Researcher: The target is gamma-glutamylcyclotransferase from Erysipelothrix, possibly a single domain of it: MSDQLFVYGSLMKNFYNYDKYLRGHVVAIEDGYVSGTLYDMPYKGYPALLDGTTRVHGEVITVKDINAVLPAMDAMEGFFGKDDDEYKRIPREVTLNSGEVITLDVYFYHAHDFDIYFEEQAILIPNGDWRDFKENHHNK

The starting design is a 70-residue minibinder: MTEFEREVADFLDLLDRLLREEGLVYSEVRDMVVAFYKKLTPEQQEYFRARYREFVREQTAKGGPKPDER

This is the structural model for those sequences.
Amino acid sequence: MSDQLFVYGSLMKNFYNYDKYLRGHVVAIEDGYVSGTLYDMPYKGYPALLDGTTRVHGEVITVKDINAVLPAMDAMEGFFGKDDDEYKRIPREVTLNSGEVITLDVYFYHAHDFDIYFEEQAILIPNGDWRDFKENHHNK
Amino acid sequence: MTEFEREVADFLDLLDRLLREEGLVYSEVRDMVVAFYKKLTPEQQEYFRARYREFVREQTAKGGPKPDER
């Protein structure tokens, strides 16, 4: 397990969950992207990443000790290794702005077969950038 | 209307009332609905899913549940 995480939603710098789970643990932050499809879930207040071919923008966060942060983050994301987990942590190729490609765990949303609010209210983010979406659209 | 169809209507009426009067957050709505849904046969689940989708659309027009995050 590397000491790096890719985050694309509420765990990014300047969002609430970064302050709650990552503050004090961070060594470096770099911009990057993964392939996927990104939705906002206004009924939950955070985004969903699913499989897809668009560039989903996020941050590669290097931490001092991954074992100090990961269990609490997994619990917050609802990842316990069970069928009803809200997110699953899955390895994916992450491309840094430098062009370097590294494999990191990413929290993918688990849209269970009874997810009517997602089907009816999730908002596609075509440019894959939740920070941009929140800064430019969240109040409208 | 069948007994089950009436049970679904009563459940959704209760949920609507709780949303208006108590101001439930999304996770509270989901927990109630999942508990109801999980006890159903596959045929009943198909019926409930259709009715619940209509309910969700109606609730969207009323503002819906509060998000779990503020």
């Amino acid at each position: 397990m590397s000491d790096q995480l890719f985050v694309y939603g509420s765990l990014m710098k300047n969002f609430y969950n970064y302050d709650k789970y990552l503050r004090g643990h961070v060594v470096a932050i770099e911009d990057g992207y993964v392939s996927g499809t990104l939705y906002d879930m206004p009924y939950k207040g955070y985004p969903a990443l699913l499989d897809g071919t668009t560039r989903v923008h996020g941050e590669v966060i290097t931490v001092k000790d991954i074992n100090a942060v990961l269990p609490a983050m997994d619990a917050m994301e609802g990842f316990f290794g069970k069928d009803d987990d809200e997110y699953k942590r899955i390895p994916r190729e992450v491309t840094l702005n430098s062009g370097e490609v590294i494999t990191l765990d990413v929290y993918f949303y688990h849209a269970h077969d009874f997810d009517i609010y997602f089907e009816e209210q999730a908002i596609l983010i075509p440019n894959g950038d939740w920070r941009d979406f929140k800064e430019n659209h969240h109040n409208k | 209307m069948t007994e089950f169809e009436r049970e679904v209507a009563d459940f959704l009426d209760l949920l609507d009332r709780l949303l208006r009067e108590e101001g439930l957050v999304y996770s509270e709505v989901r927990d109630m609905v999942v508990a109801f849904y999980k006890k159903l046969t596959p045929e009943q689940q198909e019926y409930f899913r259709a009715r619940y989708r209509e309910f969700v659309r109606e609730q969207t027009a009323k503002g819906g549940p509060k998000p779990d995050e503020r």

Where does it sit?

Modeller: Its second and third helices lie against the target's stretch from His112 to Gln121, which mixes hydrophobic and acidic side chains. Its tail runs past target Tyr43, Lys44 and Tyr46. Every structure and binding effect here is a computed prediction, and none is a measurement.

Researcher: With that design as the baseline, what does V25E do? Binder Val25 is in a loop, with no steady target contact.

Modeller: It is expected to hurt badly, leaving no reliable pose. The contacts don't explain this, though a charge might disturb the loop leading into helix 2.

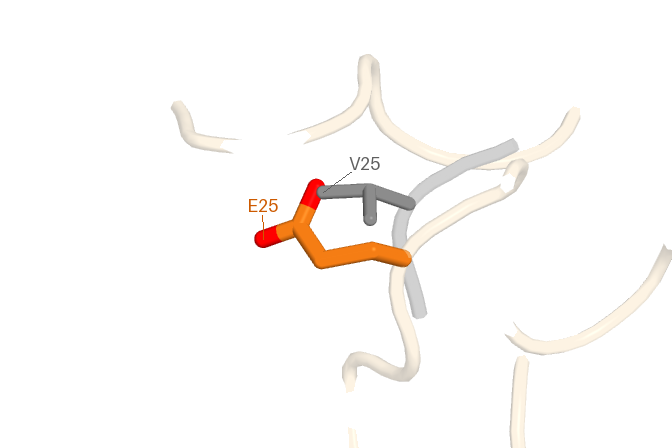
V25E laid onto the earlier design's pose, with the old side chain gray, the new one orange, and no target residue (blue in these close-ups) near enough to draw. Here and below, any dashes link polar atoms that lie close in one sampled model; the discussion ignores those that don't recur across predictions.

Researcher: And E7A? Binder Glu7, in helix 1, also lacks a lasting contact.

Modeller: Predicted binding is about the same, so the baseline stays. Alanine makes no contact either, although binder Arg70 gains a hydrogen bond to the backbone of target Met76.

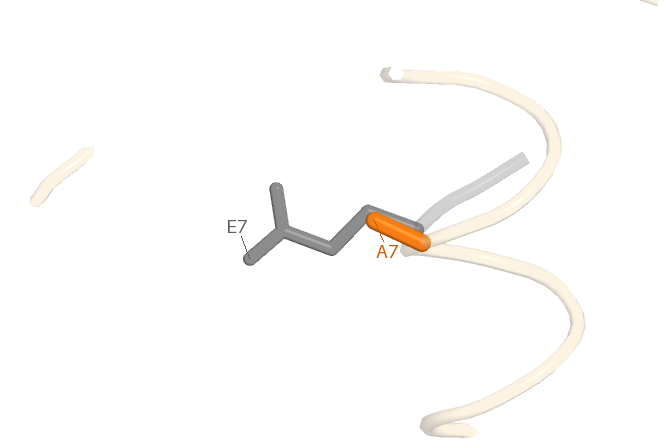
E7A, with no target residue close enough to draw.

Researcher: What about R30H+V56I+P65Q? Binder Arg30 hydrogen-bonds to target His112, Val56 rests on target Ile116, Tyr117 and Glu120, and Pro65 leans on that same tyrosine.

Modeller: The modelled interaction gets far weaker, and the binder cannot be placed with confidence. Each edit alters an interface residue, so none can be singled out.

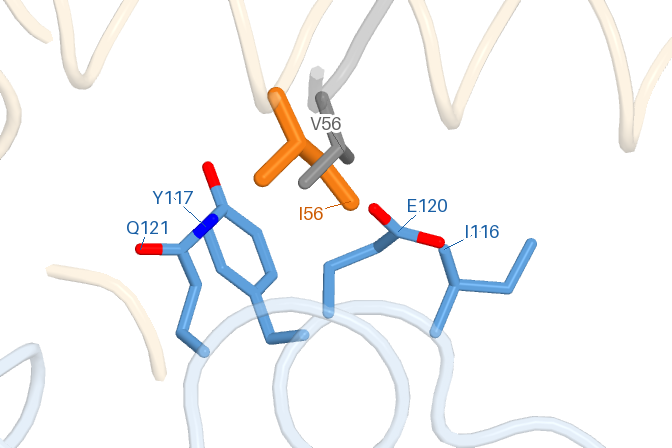
V56I with target Ile116, Tyr117, Glu120 and Gln121.

Researcher: How does Y52Q fare? Binder Tyr52, in helix 3, lies against target Phe114 and Ile116.

Modeller: It is predicted to bind better and becomes the baseline. Glutamine still touches Ile116, and its amide hydrogen-bonds to the Phe114 backbone. Binder Arg30 now meets target Glu86, Phe114 and the Asp84 backbone. Meanwhile binder Val33 and Phe48 lose Phe114, and Arg49 loses its bond to the target's Asp113 backbone. The gain may come from this resettling as much as from the new amide.

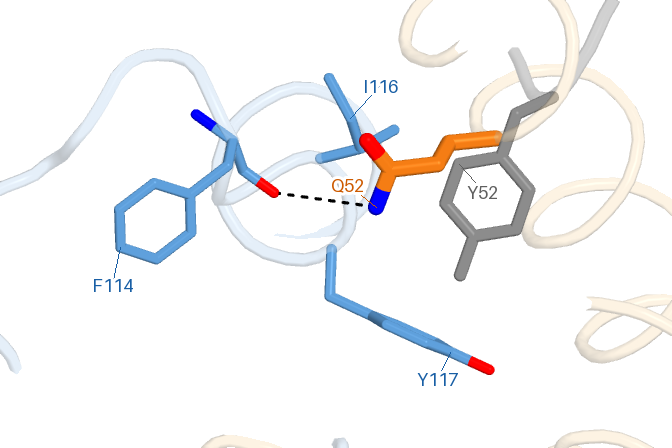
Y52Q with target Phe114, Ile116 and Tyr117.

Researcher: And F55L+R57K+Q59F, all in helix 3? Binder Phe55 and Gln59 only graze target Tyr117, while Arg57 forms a salt bridge with target Glu120.

Modeller: This mutant is predicted to destabilize the complex. Lys57 touches Glu120 without the bridge, which binder Arg53 picks up. Leu55 has no steady contact, Phe59 still only grazes Tyr117, and binder Gln52 loses its backbone bond. The lost polar contacts may matter, but the edits aren't separated.

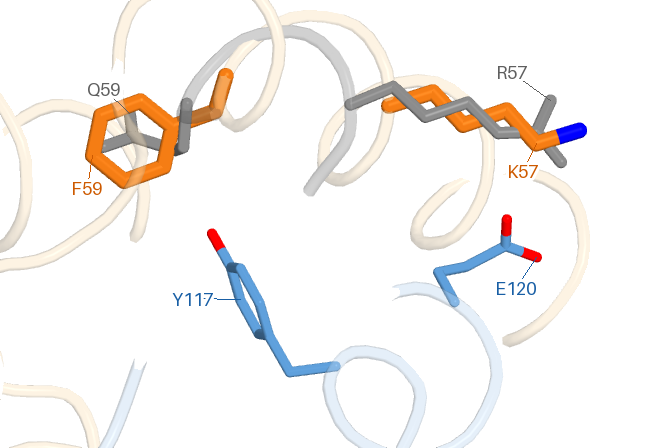
R57K and Q59F with target Tyr117 and Glu120.

Researcher: What happens with R30H+R53S+V56I? Binder Arg30 holds target Asp84, Glu86 and Phe114. Arg53 lies on target Ile116 and Glu120 and pairs with Glu119. Val56 sits among target Ile116, Tyr117, Glu120 and Gln121.

Modeller: It is predicted to bind much worse, with no dependable pose. Removing arginines from an acidic surface is a plausible cause, but isoleucine could also crowd position 56.

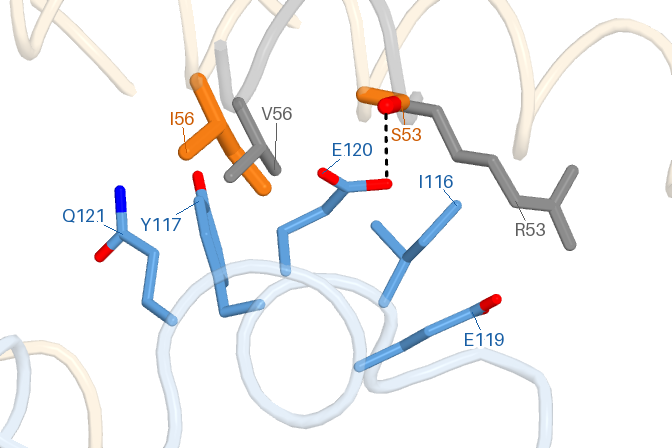
V56I and R53S with target Ile116, Tyr117, Glu119, Glu120 and Gln121.

Researcher: And R30T alone? In the baseline, that helix 2 arginine bonds to the target's Asp84 backbone and lies against Glu86 and Phe114.

Modeller: It is expected to hurt severely, and no convincing pose remains. Threonine probably lacks the reach and positive charge that suit this acidic loop. Histidine is also shorter and mostly neutral, which fits both mutants containing R30H.

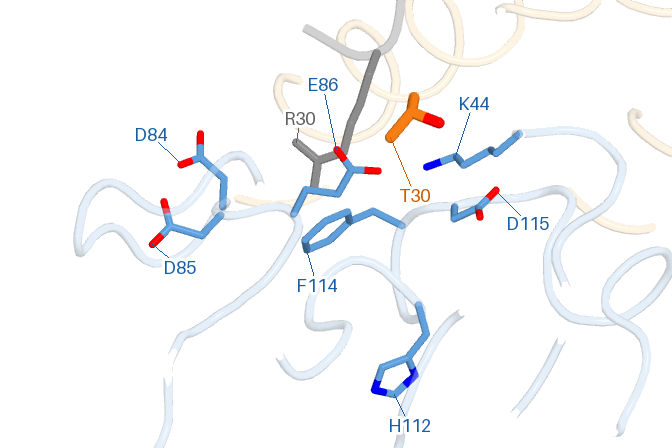
R30T with target Lys44, Asp84, Asp85, Glu86, His112, Phe114 and Asp115.

Researcher: What does Y26W do? Binder Tyr26, in helix 2, nestles against target Lys44 and Tyr117.

Modeller: The modelled interaction gets weaker. Tryptophan keeps Tyr117 but loses Lys44, suggesting that the larger ring fits less well between them.

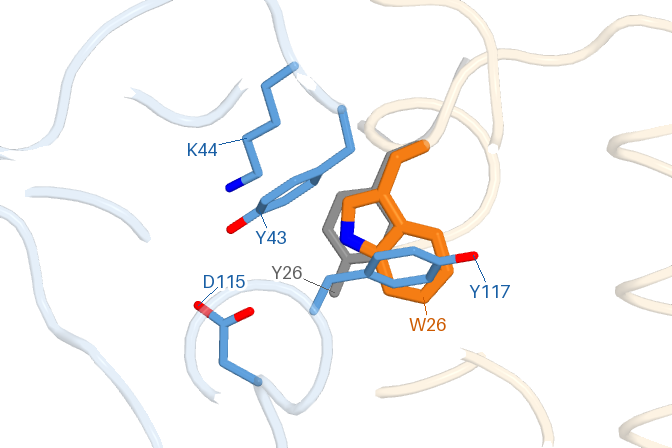
Y26W with target Tyr43, Lys44, Asp115 and Tyr117.

Researcher: How about D16E+L19M+P67K? In the binder's helix 1, Asp16 has no regular partner and Leu19 just brushes target Tyr117. Pro67, in the tail, has no steady contact in this baseline.

Modeller: Together they are predicted to stabilize the complex, and all three carry forward. Lys67 hydrogen-bonds to the backbone of target Pro42 and lies along Tyr43. Glu16 and Met19 engage no more than their predecessors. Binder Arg53 gains packing with target Glu119, while Arg49 loses target Ile116, and Val56 and Thr60 lose packing with target Gln121. The lysine is the most visible change, but that doesn't establish it as the cause.

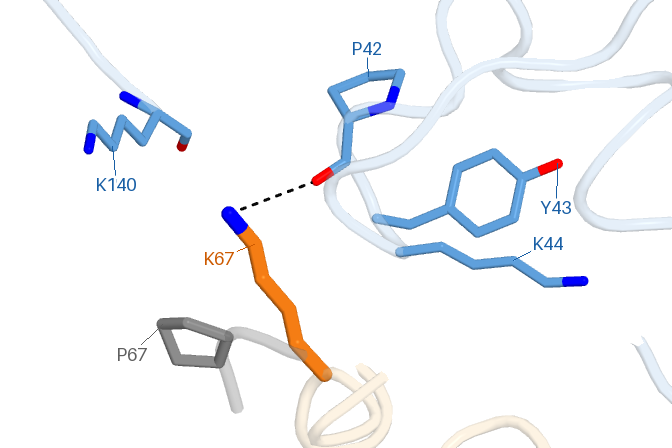
P67K with target Pro42, Tyr43, Lys44 and Lys140.

Researcher: What if Q52Y restores the tyrosine? Binder Gln52 currently bonds to the target's Phe114 backbone and touches Ile116.

Modeller: Predicted binding hardly changes, and glutamine stays. Tyrosine keeps the Ile116 contact without the hydrogen bond, and binder Arg53 loses its packing with target Glu119. Glutamine's earlier advantage seems to depend on the surrounding sequence.

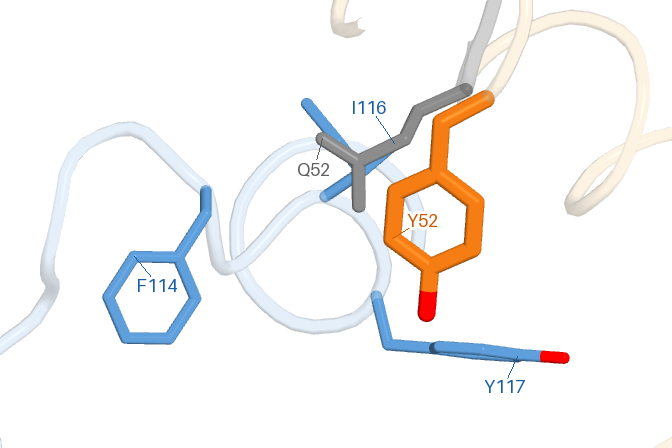
Q52Y with target Phe114, Ile116 and Tyr117.

Researcher: And M19W? Binder Met19 only skims target Tyr117.

Modeller: That mutant is predicted to bind worse. Tryptophan gets no better hold on Tyr117, and binder Pro65 loses its contact there, although Arg49 regains target Ile116. The bulky ring may displace the tail.

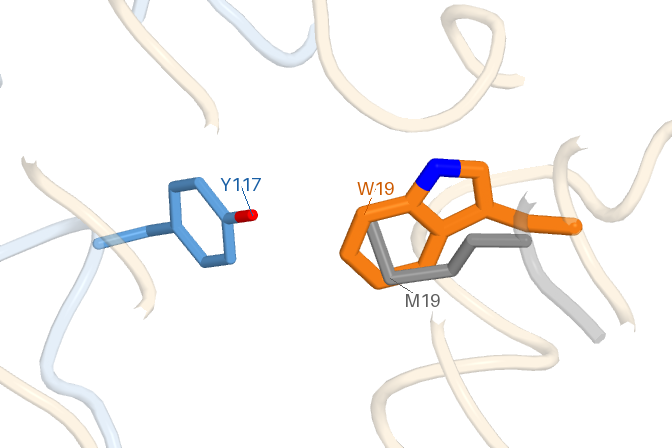
M19W with target Tyr117.

Researcher: What about A35G? Binder Ala35 is in helix 2 and has no sustained target contact.

Modeller: It is predicted to destabilize the complex greatly. Glycine makes no contact either. Binder Tyr26 loses target Tyr43, Arg53 loses packing with target Glu119, and Lys67 loses its backbone bond, while Arg49 and Val56 gain contacts. Glycine favors helices much less than alanine, so it may loosen the helix carrying Tyr26 and Arg30.

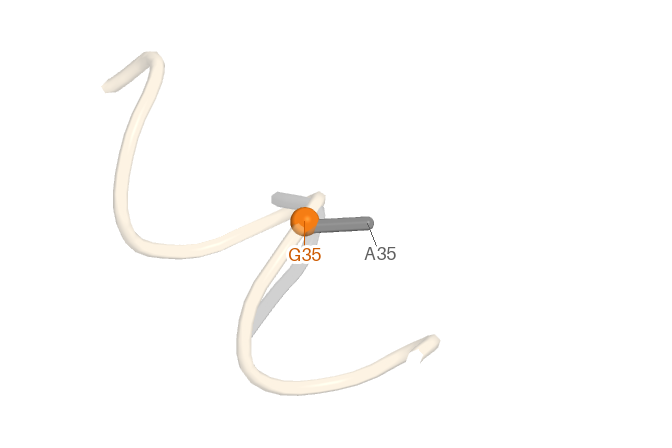
A35G, with no target residue within drawing range.

Researcher: And E7A+Q52Y+K67P? Binder Glu7 has no steady partner, Gln52 meets target Phe114 and Ile116, and Lys67 meets target Pro42 and Tyr43.

Modeller: The modelled interaction is about as strong, so the baseline stands. Ala7 makes no contact, Tyr52 touches target Ile116, and Pro67 rests on target Tyr43 and Lys44. The backbone bonds from positions 52 and 67 disappear, but binder Arg30 and Arg53 gain salt bridges to target Glu86 and Glu120, respectively, which may compensate. This also hints that D16E or L19M contributed earlier, though neither is isolated.

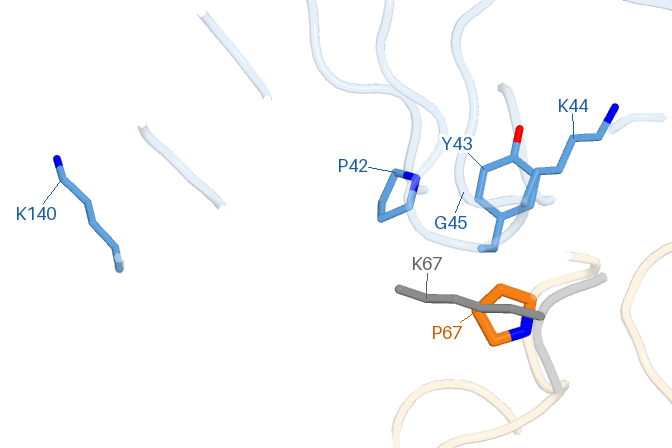
K67P with target Pro42, Tyr43, Lys44, Gly45 and Lys140.

Researcher: What does K67R do? Binder Lys67 bonds to the target's Pro42 backbone and lies along Tyr43.

Modeller: It is expected to make little difference, and lysine is kept. Arginine touches Tyr43 without that bond. Lysine, arginine and proline can all rest on this ring, so the bond looks dispensable.

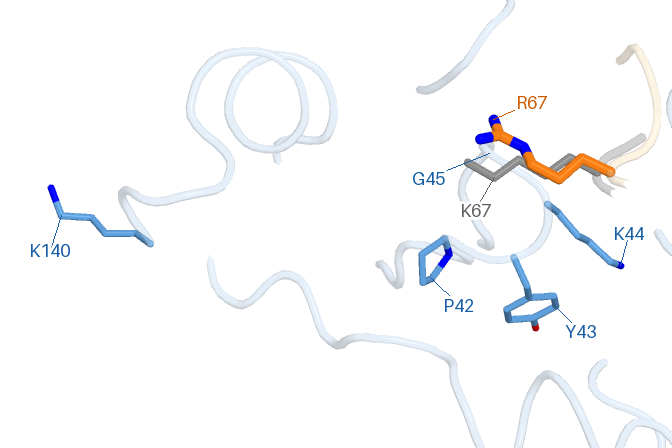
K67R with target Pro42, Tyr43, Lys44, Gly45 and Lys140.

Researcher: And D68K? Binder Asp68, in the tail, lightly touches target Lys44 and Tyr46.

Modeller: The edit is expected to hurt. The new lysine only brushes Lys44. Putting a positive charge in place of a negative one near that target lysine may be unfavorable, though such faint contacts are thin evidence.

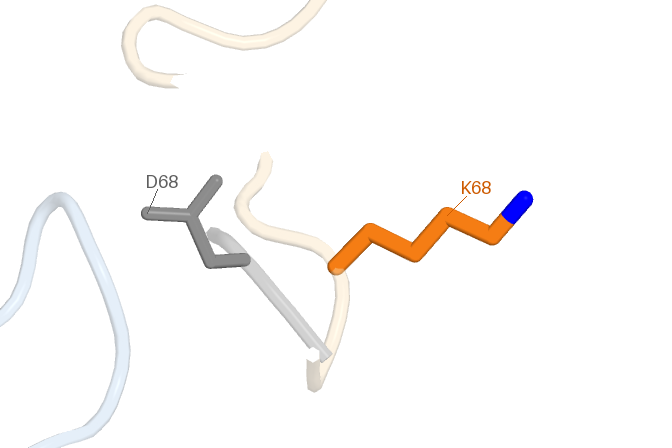
D68K with the old binder laid onto the new pose and no target residue close enough to draw.

Researcher: How does Q52V fare? Binder Gln52 lies on target Ile116 and bonds to the Phe114 backbone.

Modeller: Predicted binding is far worse, with no trustworthy pose. Losing the hydrogen bond is unlikely to be the whole reason, since tyrosine manages without it. Valine is short and branched near the backbone, so it may reach the target poorly or weaken helix 3.

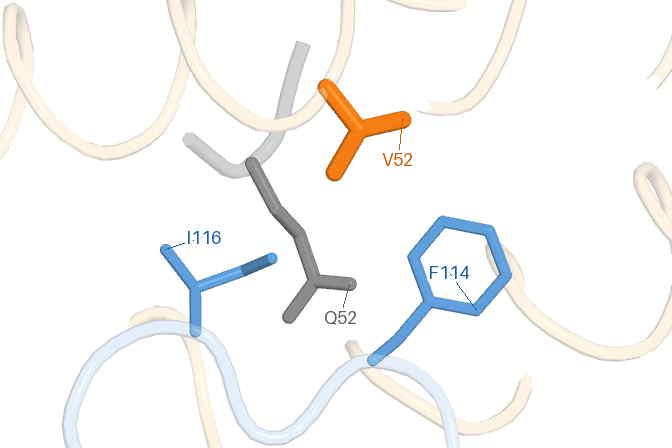
Q52V with target Phe114 and Ile116.

Researcher: Which design is best overall?

Modeller: The one carrying D16E+L19M+Y52Q+P67K, which is predicted to bind far better than the start, with a confidently modelled interface: MTEFEREVADFLDLLERLMREEGLVYSEVRDMVVAFYKKLTPEQQEYFRARQREFVREQTAKGGPKKDER

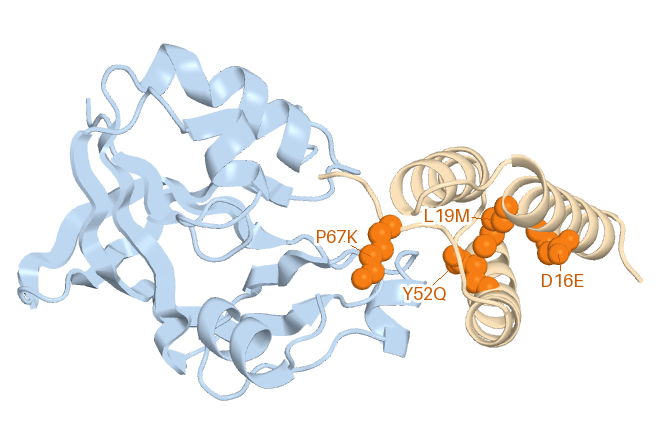
The whole final complex, with the target pale blue, the binder pale orange and side chains that differ from the start as orange spheres.

Researcher: So what does this target want from a binder?

Modeller: The predictions favor nonpolar packing surrounded by long, positive side chains. Binder Val33, Val34 and Tyr37 cover target Phe114, while Tyr26, Val56 and Pro65 gather around target Tyr117. Arg30, reaching the target's Asp84 to Glu86 loop, has the clearest support among the charged residues. Binder Lys38, Arg49, Arg53 and Arg57 pair with target Asp84, Asp113, Glu119 and Glu120, respectively, and Arg70 with target Glu86, though these pairs aren't tested singly.

Position 52 suits a side chain long enough to lie on target Ile116, either glutamine or tyrosine, and position 67 accepts lysine, arginine or proline against target Tyr43. The predictions disfavor short replacements at 30 and 52, tryptophan at 19 or 26, and lysine at 68. They also favor keeping Val25 and Ala35, which make no steady contact but probably hold the binding face in shape.